HypA is a hydrogenase maturation factor, here from Clostridia, and belongs to a family of proteins that help deliver nickel to hydrogenases. The site considered here is largely helical, formed by the start of the chain and a later helix with its flanking loops.

The target sequence is: MHELALAQQLLQVVEQTARANRLKNVVEIKIVVGEMMAVVPEALEFSFQVISQNTVAQGAKLVIEEQQALNACPQCQETYPWLEYGYRCPSCSHLGGKIIQGRDFYIDYIEGDEASSDKS

The starting binder, a nanobody of 124 residues, is: QVQLQESGGGLVQAGGSLRLSCAASGRLSDGDIVGWFRQAPGKEREFVAAIFLPDDKTYDADSVKGRFAISRDNAKNTVYLQMNSLKPEDTAVYYCAALSYDLIGGYYYSTLYWGQGTQVTVSS

The two are predicted to dock like this:
């Protein structure tokens, strides 16, 4: 249910953004998903396509960019892949580190068609 | 693991009806989503309808709203697509898909399964 919950949150933000920008429909949504989110892209796309029916985002193309999770060693300043090394620096063996990317889920952009002009 | 088998496709006159079936050989569990997609020659695959388990909430594409209805039979582990008022534009290969969740090592994983498709041809 992880991907469905994310799709629901995404749809809520997309609808709010579309309303704020007076979009009559949404054509494309670009998102960035950090590797640590453990999202199956096909599952997220499928879930979003289903729940977005009969909304402003119906039929929108979901473009997913997967972002590698990187750790930074506080001792030697080396950045390294979290997936391969976890929290142990491959250069100096220091345990610990700070995740500098790959933990986030966010919208990069939303594209759509503008609604008709204001009533006067 | 889930295996999906579509049936019920065929040739039908415009204005006619067909009922597609998607039989699951594995478990369909609470929280699963089962849907129908279609692909006409030279076109991209498009969404048709989906049903959420267990509450049977349904979603339909605008192009089929009011004409197609998705449903299921819990006893047979089968999902149906009732297609009424068929048009030549509905001619396509219809695919069943299921988004299912598996528990592996205490973690849930999502898997998207596809059937092999069934041909629907609507003659004018």
């Amino acid at each position: 249910m992880h991907e469905l919950a994310l799709a629901q949150q995404l749809l809520q933000v997309v609808e709010q953004t579309a309303r704020a920008n007076r979009l009559k429909n949404v054509v494309e949504i670009k998102i960035v998903v950090g590797e640590m989110m453990a999202v199956v892209p096909e599952a997220l796309e499928f879930s979003f396509q289903v729940i977005s029916q009969n909304t402003v985002a119906q039929g929108a193309k979901l473009v997913i960019e997967e972002q590698q999770a990187l750790n930074a060693c506080p001792q030697c300043q080396e950045t390294y892949p979290w997936l391969e090394y976890g929290y142990r620096c491959p250069s100096c063996s220091h345990l610990g580190g700070k995740i500098i990317q790959g933990r986030d889920f966010y919208i990069d952009y939303i594209e759509g068609d503008e609604a008709s002009s204001d009533k006067s | 693991q889930v295996q999906l088998q579509e049936s019920g496709g065929g040739l039908v006159q415009a204005g006619g009806s067909l009922r597609l079936s998607c039989a699951a050989s594995g478990r369909l569990s609470d929280g699963d989503i089962v849907g129908w997609f279609r692909q006409a020659p030279g076109k991209e695959r498009e969404f048709v309808a989906a049903i959420f388990l267990p509450d049977d909430k349904t979603y339909d594409a605008d192009s089929v709203k009011g004409r197609f209805a998705i449903s299921r039979d819990n006893a047979k582990n089968t999902v149906y697509l009732q297609m009424n008022s068929l048009k030549p534009e509905d001619t396509a290969v219809y695919y069943c898909a299921a988004l299912s969740y598996d528990l592996i090592g205490g973690y849930y994983y999502s898997t998207l399964y596809w059937g092999q498709g069934t041909q629907v041809t609507v003659s004018s």

Numbering runs sequentially along each chain and follows no antibody scheme. The target's helices contribute H2, E3 and L4 to the site, along with E42, A43, F46, S47, Q49, V50 and I51, while its loops add V40, Q53, N54 and Q58. All structures and binding effects are computed, not measured. Each mutant is made from the best design so far and compared with it.

## Position 112 to glycine

The mutant with L to G at position 112 shows reduced predicted binding to the target. In the starting design, this CDR3 leucine rests against the target's E42 and F46. With glycine in its place, the nanobody cannot be positioned on the target with confidence. Glycine has no side chain to cover an aromatic ring and also loosens the backbone, and either effect could account for the loss. The starting design remains the best so far.

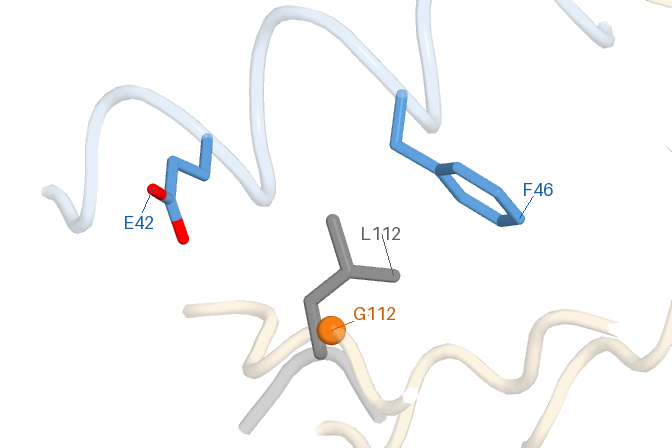
L to G at binder position 112, with the old side chain in gray, the new residue in orange and the target's E42 and F46 in blue. The close-ups each come from a single predicted structure, whose polar contacts are dashed; the text follows the consensus of the predictions, so the two can differ.

## Position 30 to asparagine

For D to N at position 30, the predicted outcome is a gain over the starting design. The change removes a negative charge from CDR1 while preserving the side chain's size, but neither residue makes lasting contact with the target. Elsewhere, the binder's Y59 loses its contact with the target's Q53, and the binder's D62 loses a hydrogen bond to the target's Q58. The contacts do not explain the improvement. N30 is carried forward.

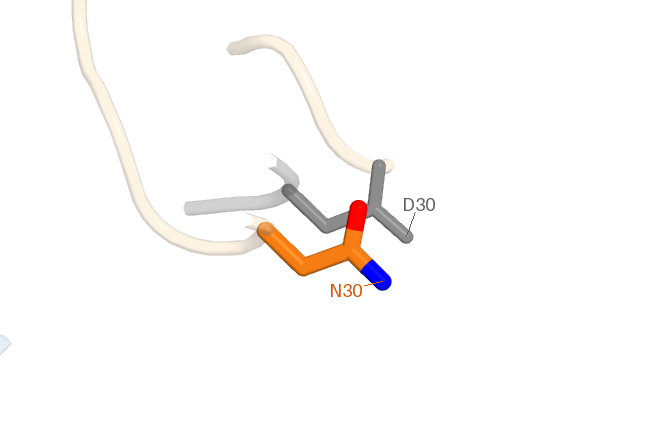
D to N at binder position 30, with no target residue near enough to be drawn.

## Positions 31, 33 and 103

With G to D at position 31, I to V at position 33 and L to E at position 103, the modelled interface is likely worse than that of the best design so far. Beforehand, G31 in CDR1 grazes the target's M1, nearby I33 lies against the target's F46, and L103 in CDR3 has no settled partner. The mutant has no reliable binding mode. Shortening the isoleucine may weaken the packing around F46, or the added negative charges may be unwelcome at a site that already has acidic residues, but these effects cannot be separated. None of the changes is kept.

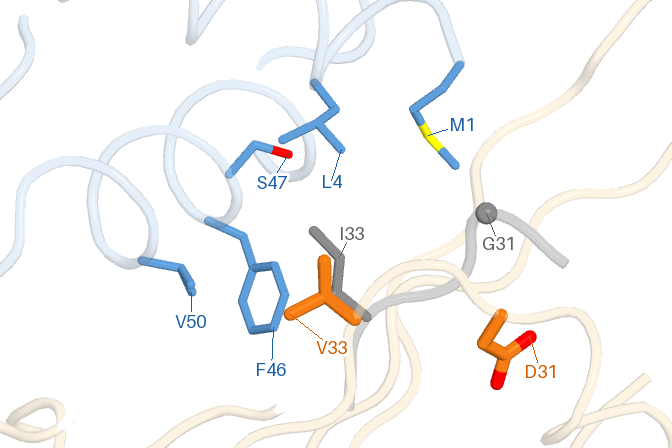
I to V at binder position 33 and G to D at position 31, with the target's M1, L4, F46, S47 and V50.

## Position 110 to arginine

Changing S to R at position 110 greatly reduces predicted binding. The serine, in CDR3, forms a hydrogen bond with the target's E3. Arginine could in principle form a salt bridge with that glutamate, yet no convincing complex emerges. A plausible reading is that a spacing suited to serine leaves too little room for so long a side chain, however complementary its charge. Serine stays.

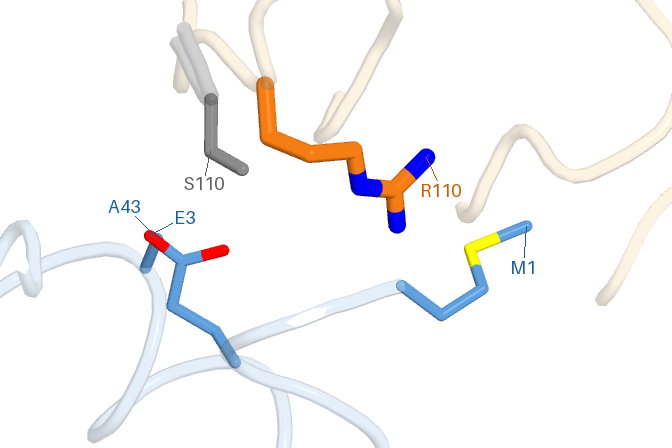
S to R at binder position 110, beside the target's M1, E3 and A43.

## Position 53 to glycine

The computed outcome for L to G at position 53, set against the best design so far, is a wash. This CDR2 position has no persistent contact with the target as either leucine or glycine. Losing an entire hydrophobic side chain appears to cost little when it has no partner, even within a binding loop. The change is not carried forward.

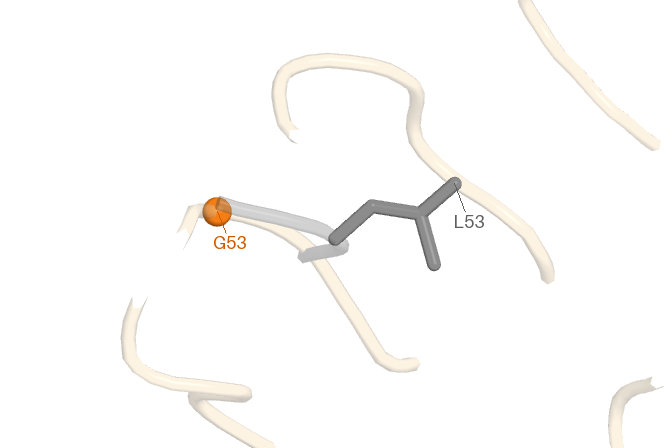
L to G at binder position 53, where no target residue lies within drawing range.

## Position 99 to alanine

The modelled interface for L to A at position 99 is likely far worse than that of the best design so far. L99 in CDR3 nestles against the target's A43 and F46, which lie about a turn apart on the same helical face. The alanine mutant finds no well-defined position on the target. Its methyl group probably cannot reach across the nonpolar surface that leucine covers, so being hydrophobic seems insufficient without the size to fill the space. Leucine is retained.

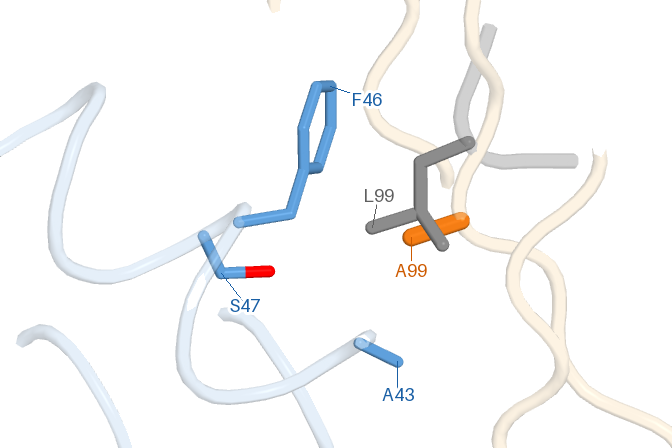
L to A at binder position 99, with the target's A43, F46 and S47.

## Position 110 to isoleucine

The mutant with S to I at position 110 is predicted to bind much more weakly. Isoleucine lacks the hydroxyl through which serine bonds to the target's E3, and the geometry of the complex becomes uncertain. A bulky side chain that branches close to the backbone may crowd this part of CDR3 while leaving the glutamate without its polar partner. The change is discarded.

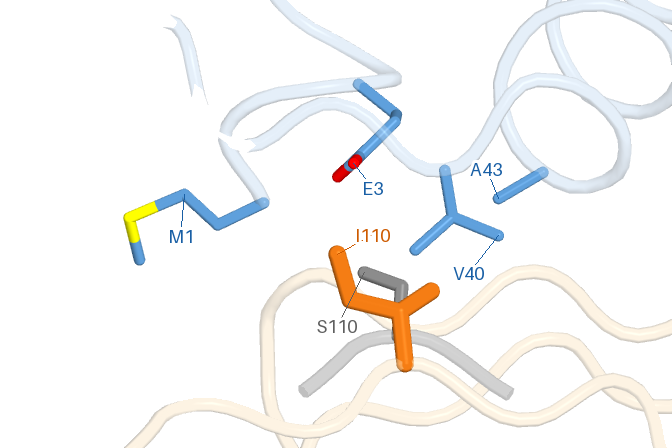
S to I at binder position 110, with the target's M1, E3, V40 and A43.

## Positions 33, 59 and 99

For I to W at position 33, Y to V at position 59 and L to F at position 99 together, the predicted outcome is a large loss. The original residues all meet the same target helix: I33 from CDR1 at F46, Y59 from CDR2 at V50 and I51, and L99 from CDR3 at A43 and F46. No dependable arrangement is found for the mutant. The new aromatic rings may compete for space around F46, while valine may fall short of the surface that tyrosine reaches. No single change can be blamed, and all are dropped.

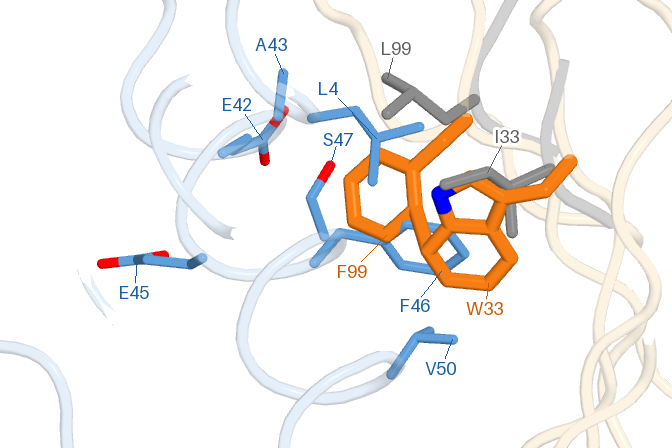
L to F at binder position 99 and I to W at position 33, with target residues including L4, A43, F46 and V50.

## Position 110 to glycine

With S to G at position 110, the computed interface is likely much poorer than that of the best design so far. The serine's hydrogen bond to the target's E3 is no longer possible, and the nanobody's placement is unresolved. Crowding cannot be the cause, since glycine is the smallest residue. More probably, the change removes an interaction, offers nothing in return and makes CDR3 more flexible. Serine again stays.

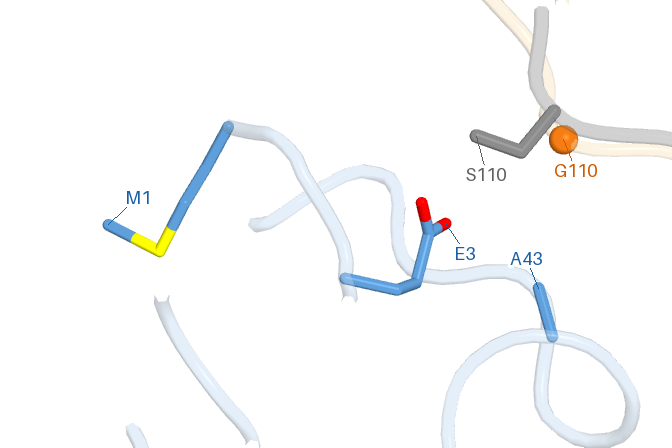
S to G at binder position 110, near the target's M1, E3 and A43.

## Position 110 to proline

Changing S to P at position 110 improves predicted binding. Proline gives up the serine's hydrogen bond to the target's E3, but its ring fits against E3, V40 and A43. The binder's Y101 also gains a hydrogen bond to the backbone of E3. Proline presumably supplies compact nonpolar contact without projecting as arginine or isoleucine would, and it restrains the loop where glycine would loosen it. The mutant, carrying N30 and P110, becomes the best design so far.

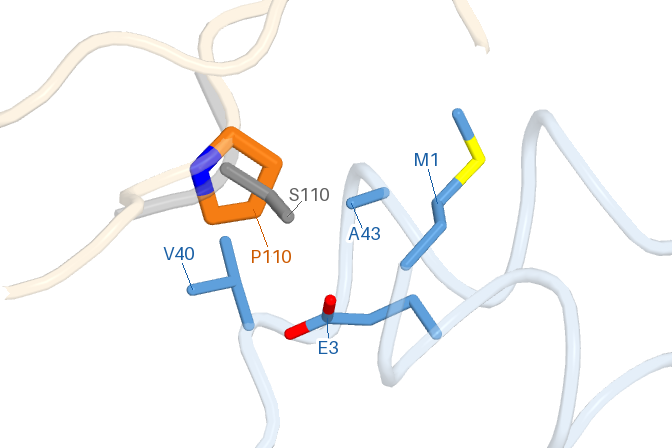
S to P at binder position 110, with the target's M1, E3, V40 and A43.

## Position 112 to asparagine

The predicted outcome for L to N at position 112 is a large loss relative to the best design so far. Leucine lies against the target's E42 and F46, whereas the asparagine mutant yields no trustworthy complex. The two side chains are broadly similar in shape, but an amide is costly to bury without hydrogen-bond partners. Taken with the glycine mutant, this suggests that the position needs nonpolar bulk. Leucine is kept.

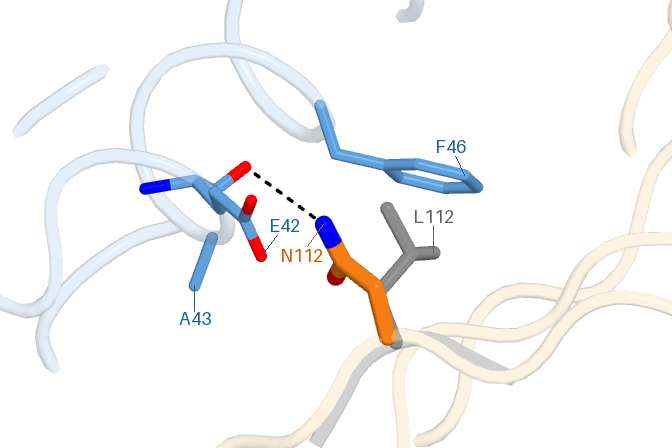
L to N at binder position 112, with the target's E42, A43 and F46.

## Position 101 to phenylalanine

The modelled interface for Y to F at position 101 is likely far worse than that of the best design so far. This CDR3 tyrosine leans on the target's M1 and hydrogen-bonds to both the backbone and the side chain of E3. Phenylalanine keeps the ring but holds no stable contact with the target. Because the residues differ only by a hydroxyl, the comparison points to that group as the anchor holding the ring at the start of the target chain. Tyrosine is retained.

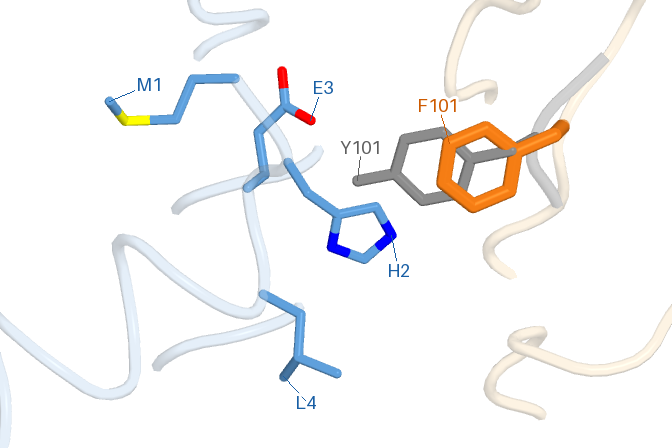
Y to F at binder position 101, with the target's M1, H2, E3 and L4.

## Position 110 to tyrosine

The mutant with P to Y at position 110 shows sharply reduced binding in the prediction. Proline sits against the target's E3, V40 and A43, and with tyrosine the nanobody has no clear docking position. The large ring probably does not fit the space, and proline's restraint on the backbone is lost as well. This agrees with the arginine and isoleucine results, and proline stays.

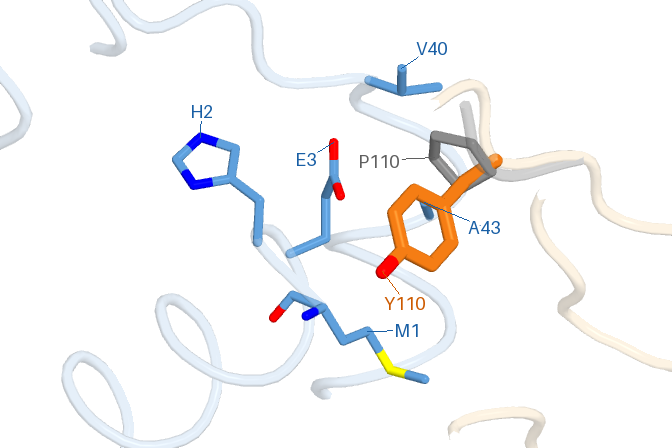
P to Y at binder position 110, with the target's M1, H2, E3, V40 and A43.

## Positions 31, 52 and 108

For G to D at position 31, F to I at position 52 and Y to E at position 108, the computed outcome is a large gain. In CDR1, where glycine only brushes the target's M1, aspartate rests against L4. In CDR2, phenylalanine spans the target's L4, V50 and I51, while the smaller isoleucine keeps only L4. In CDR3, a tyrosine with no regular partner gives way to a glutamate that just reaches the target's H2.

Isoleucine may let the surfaces settle together more comfortably, and the acidic residues may suit the nearby amino terminus and histidine. These are inferences, and the gain belongs to the set. All three changes join N30 and P110 in the best design so far.

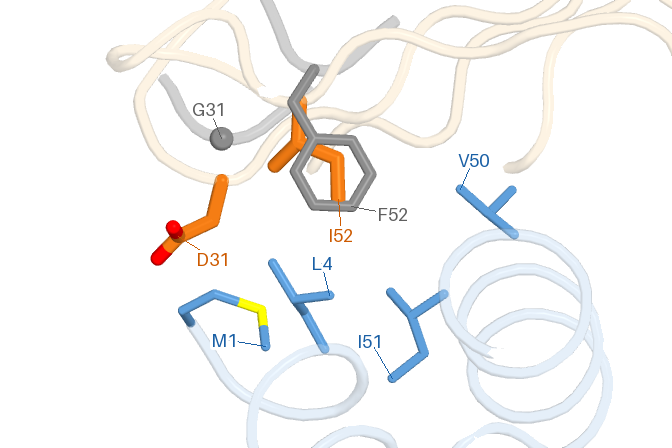
F to I at binder position 52 and G to D at position 31, with the target's M1, L4, V50 and I51.

## Positions 31, 59 and 112

With D to G at position 31, Y to F at position 59 and L to I at position 112, the modelled interface is likely about equal to that of the best design so far. Glycine retains only a trace of aspartate's contact with the target's L4. The binder's F59 covers the target's V50 and I51, as tyrosine does, and adds Q53. The binder's I112 preserves leucine's contacts with E42 and F46.

Unless opposing effects cancel, the conservative changes at 59 and 112 are tolerated, and D31 is not essential to the preceding gain. The mutant is not adopted.

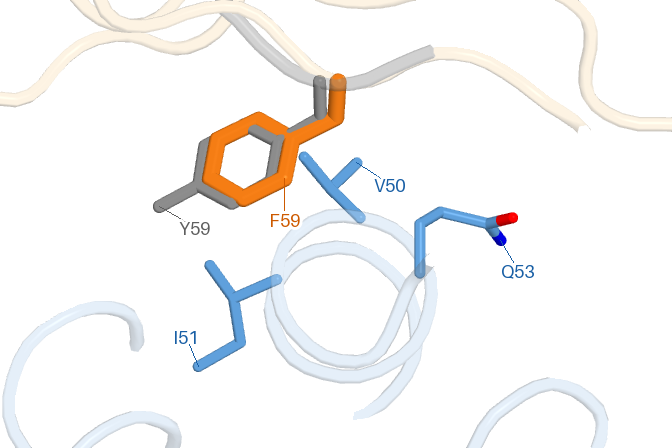
Y to F at binder position 59, with the target's V50, I51 and Q53.

## Position 97 to leucine

Changing A to L at position 97 reduces predicted binding. At the base of CDR3, both alanine and leucine touch the target's F46, so the larger residue acquires no new partner. The binder's I33, F37, L99 and L112 already surround that ring, and extra volume may disturb their fit. Alanine is kept.

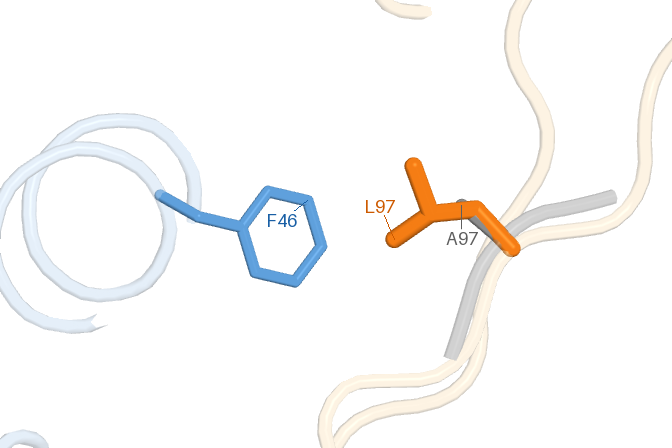
A to L at binder position 97, beside the target's F46.

## Positions 52, 53 and 110

The predicted outcome for I to L at position 52, L to F at position 53 and P to S at position 110 is a loss against the best design so far. Position 52 leaves the target's L4 and only skims V50 and I51, while position 53 remains without a steady partner. Serine at 110 recovers its hydrogen bond to the target's E3 but gives up proline's packing against V40 and A43.

Elsewhere, the binder's I33 replaces D31 against the target's L4, and the binder's Y101 loses its hydrogen bonds to E3. This fits the idea that proline helps position Y101, although the simultaneous changes prevent a firm assignment. None is carried forward.

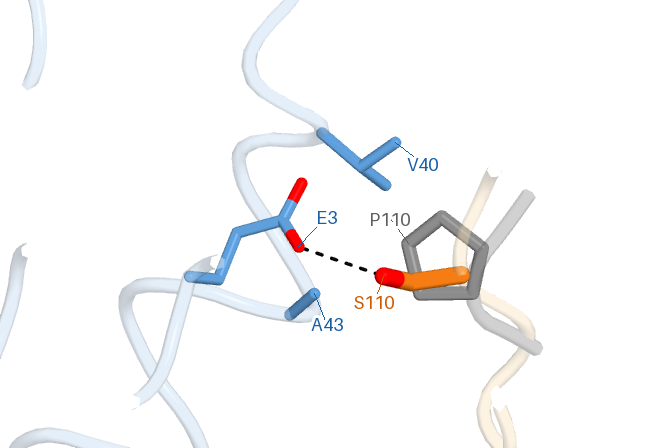
P to S at binder position 110, with the target's E3, V40 and A43.

## Position 109 to glutamine

The computed interface for Y to Q at position 109 is likely on a par with that of the best design so far. The CDR3 tyrosine touches the target's V40, whereas glutamine makes no consistent contact. That interaction appears dispensable, perhaps because the binder's P110 also covers V40. Tyrosine remains.

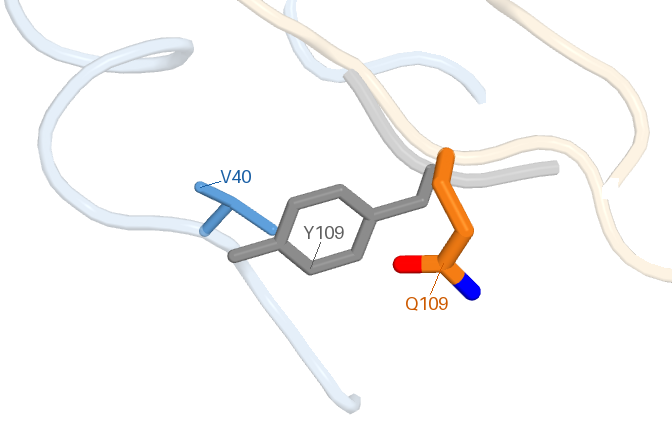
Y to Q at binder position 109, beside the target's V40.

## The resulting design

The best design overall carries D to N at position 30, G to D at position 31, F to I at position 52, Y to E at position 108 and S to P at position 110. Its predicted binding is far better than that of the starting design, and its interface is modelled with confidence.

Its sequence is: QVQLQESGGGLVQAGGSLRLSCAASGRLSNDDIVGWFRQAPGKEREFVAAIILPDDKTYDADSVKGRFAISRDNAKNTVYLQMNSLKPEDTAVYYCAALSYDLIGGYEYPTLYWGQGTQVTVSS

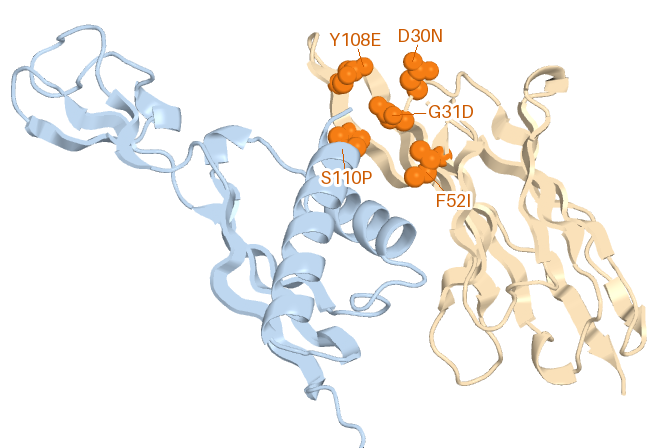
The whole final complex, with the target in pale blue, the binder in pale orange and the side chains that differ from the start as orange spheres.

## What the target wants

The predictions favor a closely fitted nonpolar surface around the target's F46, supplied by the binder's I33, F37, A97, L99 and L112. Position 97 does better small, position 99 appears to need leucine's reach, and position 112 suits a branched aliphatic residue. Further along the helix, the binder's A50 and an aromatic residue at 59 cover the target's V50. At the polar edge, the framework's F47 meets the target's Q53, and its D62 and K65 hydrogen-bond to the loop bearing N54 and Q58, although no mutant tests these residues directly.

Near the start of the target chain, the predictions favor tyrosine at binder position 101, with its hydroxyl bonded to E3, and proline at 110 against V40 and A43. The binder's D31, I52 and E108 are favored as a group, with the first two meeting the target's L4. Its N30 is favored for reasons the contacts do not reveal, while positions 53 and 109 appear permissive.

The changes to avoid, on these predictions, are glycine or bulky residues at 110, loss of the hydroxyl at 101, added bulk at 97, a shortened side chain at 99, and glycine or a polar amide at 112.